# Side-chain substitutions in a minibinder against an OsmC family protein

The target was an OsmC family protein from a Deltaproteobacteria bacterium.

Target sequence: MTETTPVYSVVGVSQPGGEAQLNVFGASLAIDAGAQRDLVRPGPAELLCGALAACVLKNVERFSTTLPFAYRAARVTVQAERQDSPPRFTRFTYRLELVTDEPPRRLALLQRNIEKFGTVSGTLGLAAEVVGELVAVEAIHV

Starting binder sequence: SGKTFDELFEEHEEEMDEMLESLEEQLRRKKYSSNDLEMMQEFYEVEALGMMEELLKIARSEEERERARRFYEKHKGRIARIIKANQ

Co-folded model of the target and the binder:
């Protein structure tokens, strides 16, 4: 039965012209559901990139709370490439910047953990190339 | 630099003992998924490997190199036993 398997849900609502929102947990996120990109709100491509970005950030936090690994801030940039025929995304790249004093061996293990256990990244990897980069930055504190 | 092989070896032994005691306490407090346990095992194995590599960089004799390799194998075995007891 599905009640023993985690199920995730979002409700999208729209009107003609593409004004739309996603509702989840009582929160709303304005999105672009128009026929053309409006370049003001996230459309499907930006939302998919956002899902990967969130996946990366959540795995950093999980790594830090589960293991003796400390970070002060994380920033991730995600880009996606798309083809027209047939329409699909073909490649996702991400660059994770991490403010940390942890040694390179721990950073390499974090990167491997994200690749190995990231649900969104693993799922996207079945349909597209997913390529990640992790760089440590020493400080933003000053 | 400035640390002898013996000094670094004892520091690494103490560090590994502290980390594994902390890991054992962590595992007594909560059950972790198989994926989390795999992540933990790999993390501590990589830590032990790194400590061995640091010892090898300053080793001056085959005896010291063998001690470094035994350090790694000893702690890898300890890690495996701790993880297996919690699967």
């Amino acid at each position: 039965m599905t009640e023993t398997t985690p199920v995730y849900s979002v409700v999208g609502v729209s009107q003609p012209g593409g004004e739309a929102q996603l509702n989840v947990f009582g929160a709303s996120l304005a999105i672009d559901a128009g026929a053309q990109r409006d370049l003001v709100r996230p459309g499907p491509a930006e939302l998919l990139c956002g899902a990967l970005a969130a996946c990366v950030l959540k795995n950093v936090e999980r790594f830090s709370t589960t293991l003796p690994f400390a970070y002060r801030a994380a920033r991730v940039t995600v880009q996606a490439e798309r083809q027209d025929s047939p329409p699909r995304f073909t490649r996702f790249t991400y660059r994770l910047e991490l403010v940390t004093d942890e040694p390179p061996r721990r950073l390499a293990l974090l990167q491997r953990n994200i690749e190995k256990f990231g649900t969104v990244s693993g799922t996207l990897g079945l349909a597209a190339e997913v390529v990640g980069e992790l760089v440590a930055v020493e400080a933003i504190h000053v | 630099s400035g640390k002898t092989f013996d000094e670094l070896f004892e520091e690494h032994e103490e560090e590994m003992d502290e980390m594994l005691e902390s890991l054992e306490e962590q595992l007594r407090r909560k059950k972790y998924s198989s994926n989390d346990l795999e992540m933990m095992q790999e993390f501590y194995e990589v830590e032990a490997l790194g400590m061995m590599e640091e010892l090898l960089k300053i080793a001056r004799s085959e005896e010291e190199r063998e001690r470094a390799r035994r350090f790694y194998e000893k702690h890898k075995g300890r890690i495996a036993r701790i993880i297996k007891a919690n699967q």

All structures and binding outcomes described here were computed, and none was measured experimentally.

## Helix 2 and its neighbouring contacts

The first design changed binder glutamine 26 to asparagine and glutamate 47 to tyrosine. Predicted engagement of the target waned relative to the starting binder, which remained the baseline. In helix 1, Gln26 had hydrogen-bonded to the backbone of target Thr66, which the shorter asparagine only grazed. In helix 2, Glu47 had formed salt bridges with target Arg105 and Arg106, whereas the uncharged tyrosine lay against Arg105 and Leu109. Binder Asn35, Glu38 and Phe43 also lost contacts.

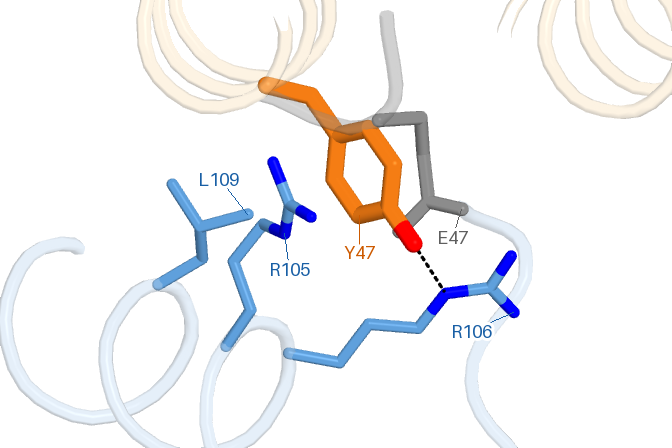
Glutamate 47 to tyrosine near target Arg105, Arg106 and Leu109, with the old side chain gray, the new one orange and target residues blue. Only one of the repeated predictions is pictured each time, with dashes for its possible hydrogen bonds; the text follows the consensus of the predictions, so the two can differ.

With glutamine 26 to serine, asparagine 35 to isoleucine and methionine 39 to aspartate, the binder was predicted to be a far looser partner. It could not be placed reliably on the target. Asn35 had rested on target Phe117, and Met39 against Phe63, Thr66, Leu67 and Asn113. A carboxylate in that largely nonpolar patch was plausibly costly, although the other substitutions may have contributed.

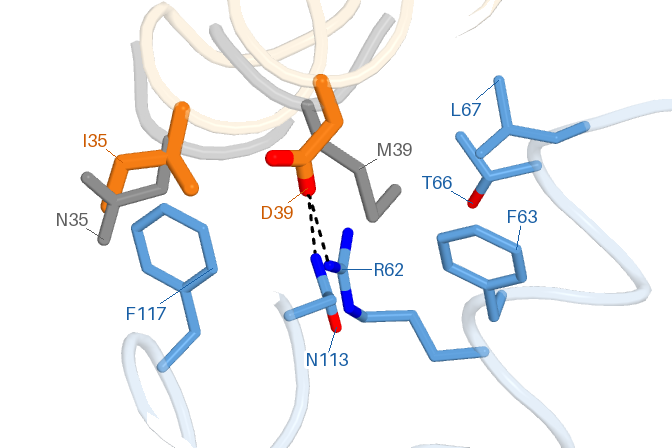
Methionine 39 to aspartate and asparagine 35 to isoleucine, with target Phe63, Thr66, Leu67, Asn113 and Phe117.

The next design combined methionine 39 to glutamine, phenylalanine 43 to tyrosine and valine 46 to methionine. According to the prediction, it bound worse than the baseline. Phe43 had nestled among target Phe63, Leu67, Pro68, Arg106 and Leu109. Tyrosine kept all but Phe63 and added hydrogen bonds to Arg106 and the Pro68 backbone. Gln39 touched only target Asn113 and Phe117, while Met46 retained the valine's contact with Arg105 but not Leu109. The new hydrogen bonds apparently did not repay the lost nonpolar packing.

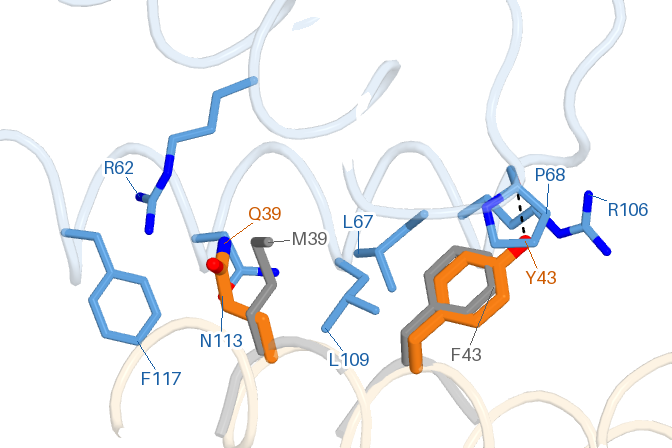
Phenylalanine 43 to tyrosine and methionine 39 to glutamine, with target Leu67, Pro68, Arg106, Leu109, Asn113 and Phe117.

Tyrosine 32 to histidine, phenylalanine 43 to leucine and glutamate 47 to glutamine were introduced together. Engagement likely faded sharply, and the modelled binder adopted a different pose. Loop residue 32 lost its hold on target Thr66, Leu43 moved to Phe63, Thr66, Asn113 and Phe117, and Gln47 lay on Leu67 and Leu109 instead of pairing with the arginines. The ring and the charge may both have helped to fix helix 2 in place.

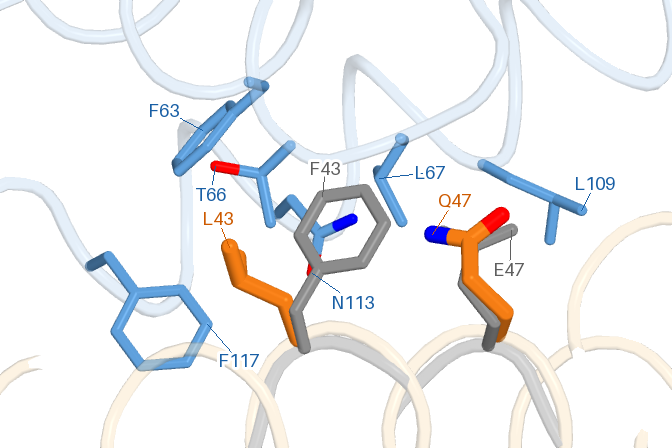
Phenylalanine 43 to leucine and glutamate 47 to glutamine, with the old binder laid onto the new pose near target Phe63, Thr66, Leu67, Leu109, Asn113 and Phe117.

Another design carried aspartate 36 to isoleucine, phenylalanine 43 to methionine and glutamate 54 to aspartate. Computed engagement waned greatly, and no dependable pose emerged. Isoleucine could not reproduce the salt bridge from Asp36 to target Arg62, and flexible methionine may have been a poor replacement for a flat ring. Binder Glu54 had made no steady contact.

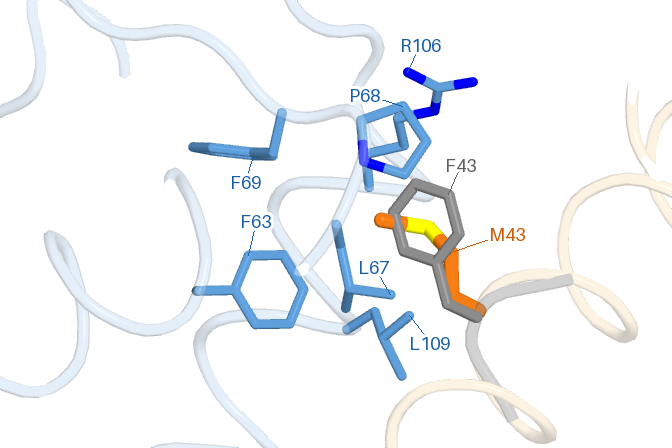
Phenylalanine 43 to methionine, with target Phe63, Leu67, Pro68, Arg106 and Leu109.

## Outer positions and the acidic edge of helix 2

Leucine 49 to lysine in helix 2 and lysine 84 to arginine in helix 3 left the binder an essentially unchanged partner in the prediction, and the baseline was kept. Neither position touched the target steadily, before or after. The salt bridge from binder Glu42 to target Lys116 disappeared, suggesting that this pairing alone mattered little.

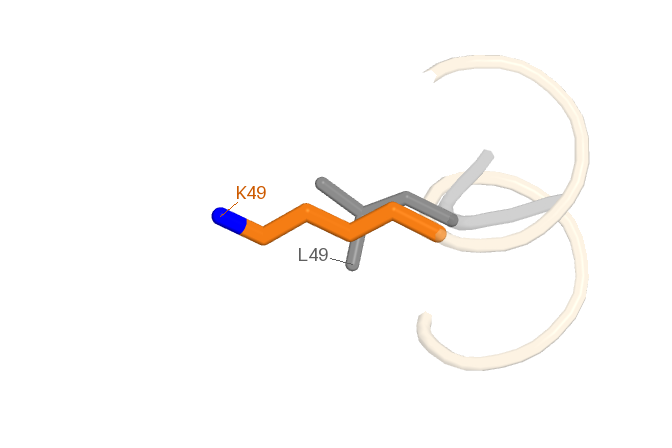
Leucine 49 to lysine, with no target residue close enough to be drawn.

The design with glutamate 38 to glutamine, glutamate 42 to glutamine and phenylalanine 43 to leucine was predicted to bind far worse than the baseline. Its pose was uncertain. Glu38 had paired with target Lys116 and leaned on Phe117, while Glu42 had paired with Arg112 and Lys116 and touched Leu109. The amides preserved shape but removed the charge facing these basic residues, an effect inseparable here from loss of the ring.

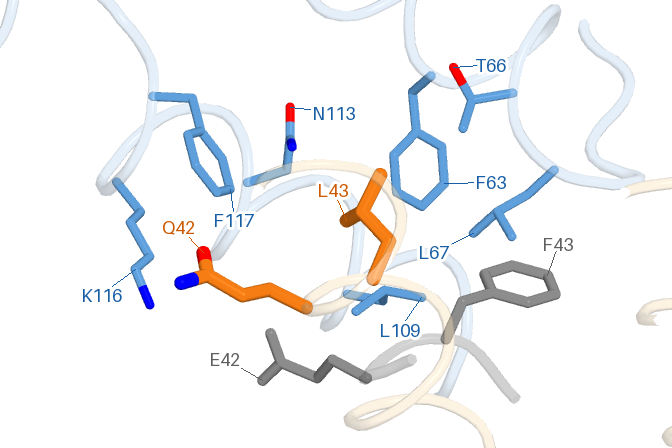
Phenylalanine 43 to leucine and glutamate 42 to glutamine, with target Phe63, Leu67, Leu109, Asn113, Lys116 and Phe117.

After glutamate 38 to valine and phenylalanine 43 to glutamate, engagement likely faded severely. No convincing complex was modelled. This design removed an acid facing target Lys116 and put one where the ring had met mostly nonpolar side chains, probably a mismatch at both sites.

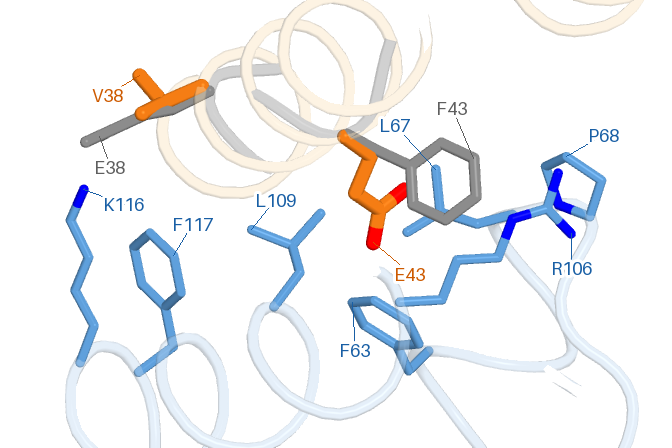
Phenylalanine 43 to glutamate and glutamate 38 to valine, laid onto the baseline pose beside target Phe63, Leu67, Leu109, Lys116 and Phe117.

With tyrosine 32 to lysine and glutamate 38 to lysine, predicted engagement waned. Neither lysine held a steady contact, so the packing against target Thr66 and Phe117 was lost along with the bridge to Lys116. Repulsion from that target lysine may have kept binder Lys38 away.

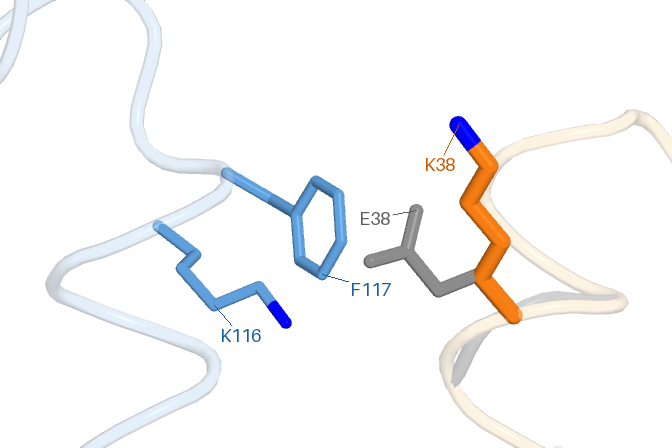
Glutamate 38 to lysine, with target Lys116 and Phe117.

Engineering in methionine 19 to histidine, glutamine 26 to glutamate and phenylalanine 43 to leucine was expected to give a much looser partner. The binder found no reliable placement. Met19, in helix 1, had only brushed target Arg106, and glutamate lacked the amide donor that Gln26 could offer the Thr66 backbone. Leu43 had now appeared repeatedly in much weaker predictions, though never alone.

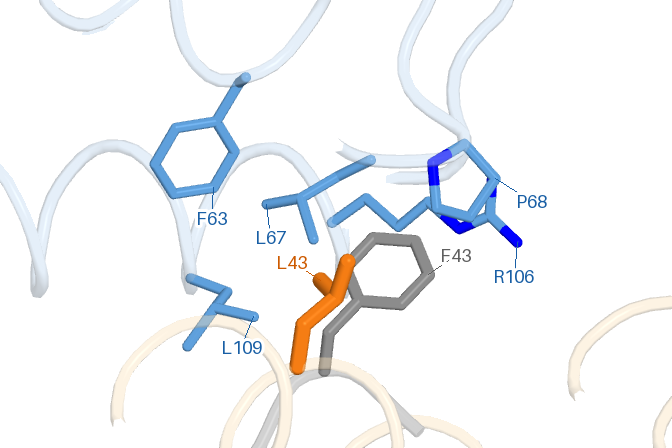
Phenylalanine 43 to leucine, with target Phe63, Leu67, Pro68, Arg106 and Leu109.

The following design changed glutamate 38 to aspartate and glutamate 42 to methionine. According to the prediction, it bound far worse than the baseline. Asp38 kept its charge but no longer bridged to target Lys116 and scarcely reached Phe117. Met42 lay against Arg112 and Asn113 without any ionic pairing. Since binder Phe43 was retained, this suggested that the glutamate pair mattered in its own right, through reach as well as charge.

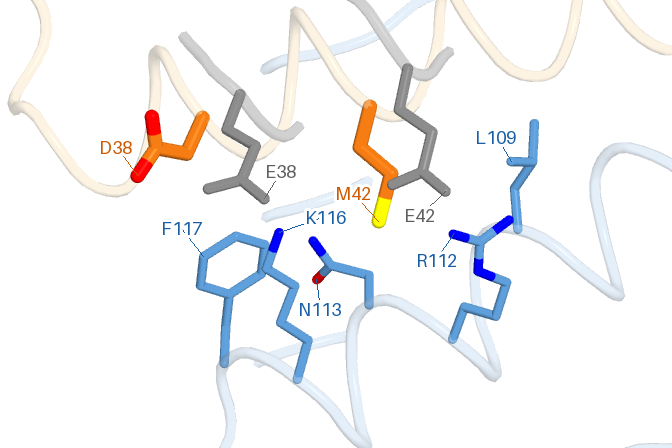
Glutamate 42 to methionine and glutamate 38 to aspartate, with target Leu109, Arg112, Asn113, Lys116 and Phe117.

## The surface around target Thr66 and Leu67

With asparagine 35 to tryptophan, methionine 39 to glycine and phenylalanine 43 to glutamine, engagement likely faded. The modelled pose changed, and neither Trp35 nor Gly39 contacted the target steadily. Gln43 settled against target Phe63, Asn113 and Phe117 and hydrogen-bonded to Thr66 and Asn113, taking over part of the methionine's former site. This rearrangement may have partly offset the lost packing.

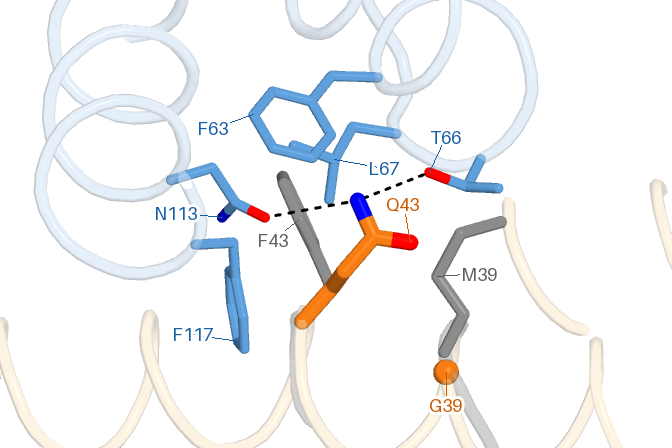
Phenylalanine 43 to glutamine and methionine 39 to glycine, with the old binder laid onto the new pose near target Phe63, Thr66, Leu67, Asn113 and Phe117.

Glutamate 38 to tyrosine, phenylalanine 43 to isoleucine and glutamate 54 to proline came next. Predicted engagement dropped steeply, leaving no trustworthy pose. The design gave up both the ring and an acid facing target Lys116, and the proline could also have disrupted helix 2.

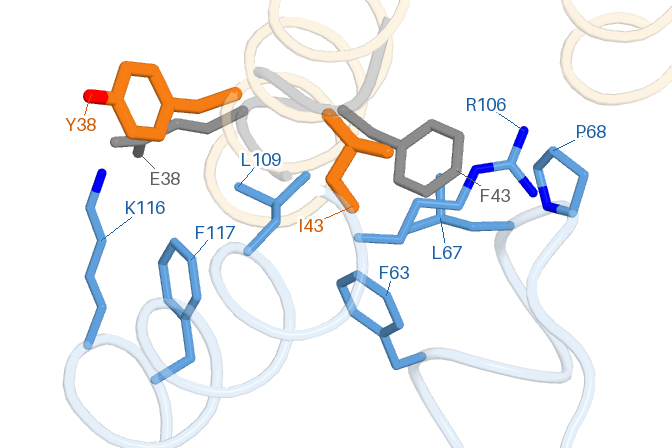
Phenylalanine 43 to isoleucine and glutamate 38 to tyrosine, laid onto the baseline pose beside target Phe63, Leu67, Leu109, Lys116 and Phe117.

Asparagine 35 to threonine, methionine 39 to tyrosine and glutamate 42 to tryptophan made the binder a far looser predicted partner. Its position on the target was unresolved. Bulky rings may have crowded the surface that Met39 and Glu42 had fitted, and tryptophan could not form salt bridges with target Arg112 or Lys116.

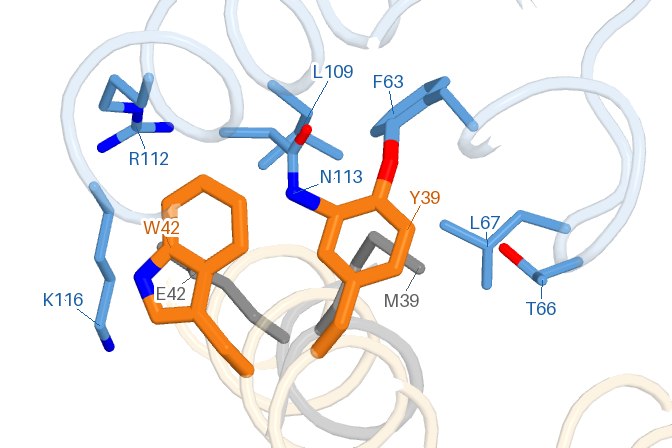
Methionine 39 to tyrosine and glutamate 42 to tryptophan, with target Phe63, Thr66, Leu67, Arg112, Asn113 and Lys116.

A further design combined methionine 40 to isoleucine, methionine 51 to arginine and lysine 57 to alanine. It was predicted to bind better and became the baseline. Ile40 covered target Thr66 and Leu67 as methionine had, perhaps more snugly. Position 57 remained out of contact. Arg51 brought a like charge near target Arg105 and Arg106, where Met51 had made no steady contact, and the bridge from binder Glu42 to target Lys116 lapsed. These contacts did not explain the gain, and no single substitution could be credited.

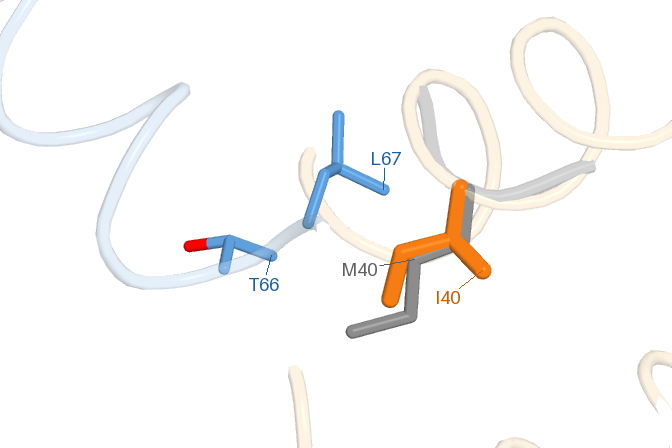
Methionine 40 to isoleucine, with target Thr66 and Leu67.

On this new baseline, isoleucine 40 to leucine was paired with tyrosine 44 to phenylalanine, and engagement likely faded. Leu40 still met target Thr66 and Leu67, and Phe44 still lay on Pro68. With the partners unchanged, any role for isoleucine's branching or tyrosine's hydroxyl remained conjecture.

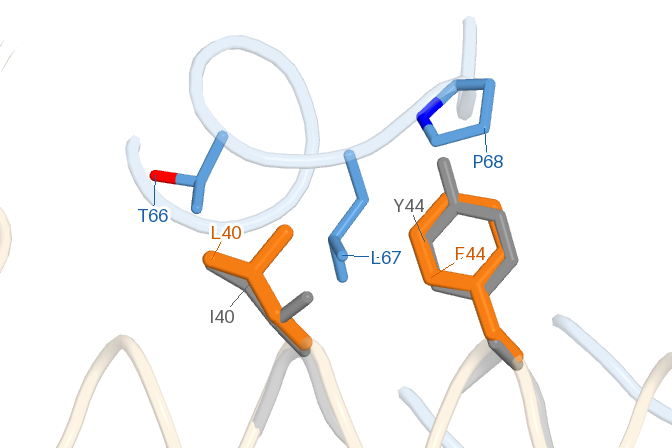
Isoleucine 40 to leucine and tyrosine 44 to phenylalanine, with target Thr66, Leu67 and Pro68.

With methionine 19 to glutamine, isoleucine 40 to valine and phenylalanine 43 to glutamate, computed engagement waned drastically. No credible pose was obtained. Valine offered less surface to target Thr66 and Leu67, but the likelier liability was Glu43, again a charge in the ring's largely hydrophobic site.

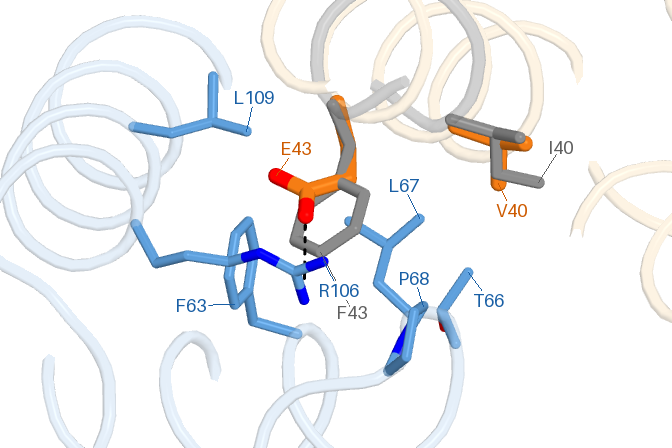
Phenylalanine 43 to glutamate and isoleucine 40 to valine, with target Phe63, Thr66, Leu67, Pro68, Arg106 and Leu109.

## Helix 3 and the binding face of helix 2

Lysine 76 to tyrosine and alanine 80 to glutamine, both in binder helix 3, yielded a tighter predicted partner. Both were carried into the baseline. Neither position contacted the target steadily before or after, so any benefit was presumably indirect, perhaps through the binder's own fold.

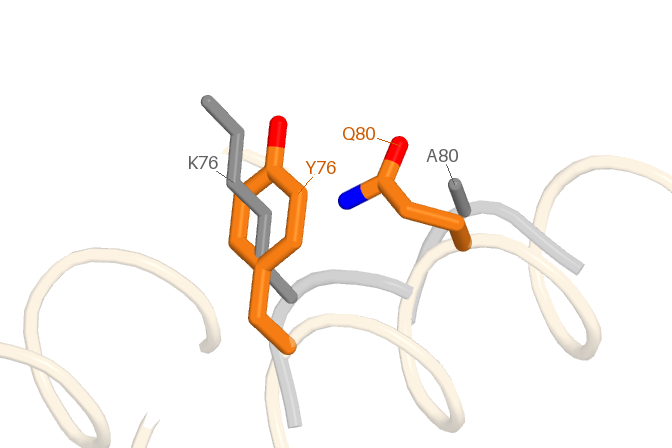
Lysine 76 to tyrosine and alanine 80 to glutamine, with no target residue close enough to be drawn.

Aspartate 36 to glutamine, phenylalanine 43 to valine and glutamate 47 to tyrosine were then combined. According to the prediction, this design bound far worse than the baseline, and it lacked a settled pose. It removed the acids facing target Arg62, Arg105 and Arg106, while valine was probably too small to fill the ring's site.

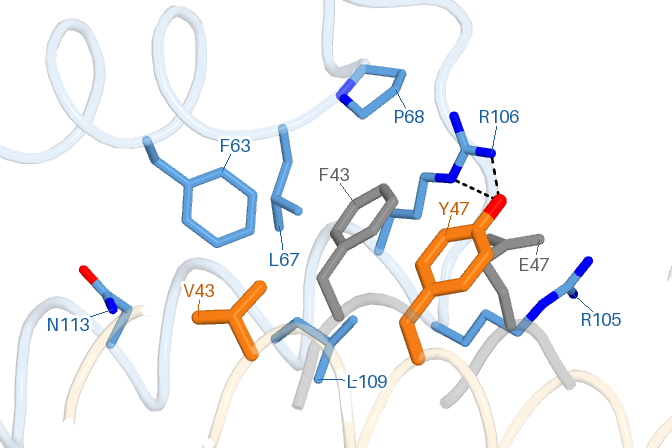
Phenylalanine 43 to valine and glutamate 47 to tyrosine, with target Phe63, Leu67, Pro68, Arg105, Arg106 and Leu109.

## The interface as a whole

The best design differed from the start by methionine 40 to isoleucine, methionine 51 to arginine, lysine 57 to alanine, lysine 76 to tyrosine and alanine 80 to glutamine.

Final binder sequence: SGKTFDELFEEHEEEMDEMLESLEEQLRRKKYSSNDLEMIQEFYEVEALGRMEELLAIARSEEERERARRFYEKHYGRIQRIIKANQ

It was predicted to bind better than the starting binder, with a confidently modelled interface. Most original contacts persisted, including the bridge from binder Glu42 to target Lys116, although Glu42 and Val46 no longer touched target Leu109. Binder Glu54 now paired with target Arg105.

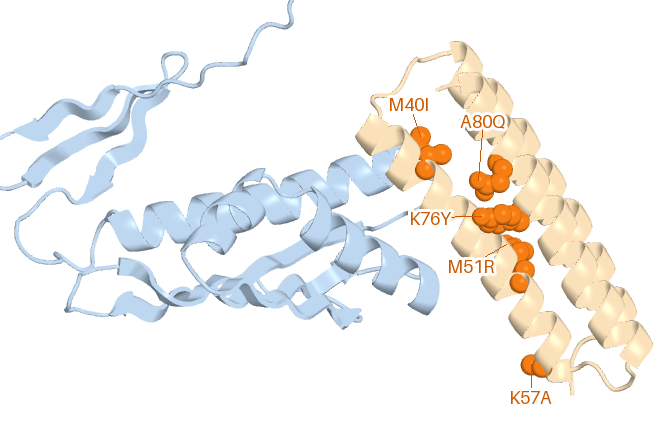
The whole final complex, with the target pale blue, the binder pale orange and side chains that differ from the start as orange spheres.

The predictions favored a nonpolar centre on binder helix 2: phenylalanine at 43 among target Phe63, Leu67, Pro68, Arg106 and Leu109, methionine at 39 and isoleucine at 40 over Thr66 and Leu67, and tyrosine at 44 on Pro68. Around it they favored acids facing the target's basic residues, with Asp36 opposite Arg62, full-length glutamates at 38 and 42 opposite Lys116 and Arg112, and Glu47 opposite Arg105 and Arg106. Binder Gln26, Tyr32, Asn35 and Val46 lined the rim of the preferred designs.

The predictions disfavored replacing Phe43, putting charge or very different bulk at 39, and shortening, neutralizing or reversing the interface acids. Because substitutions always came in groups, these preferences were inferences. The designs with predicted gains left Met39, Phe43 and the acids intact, and mostly varied positions outside the main contacts.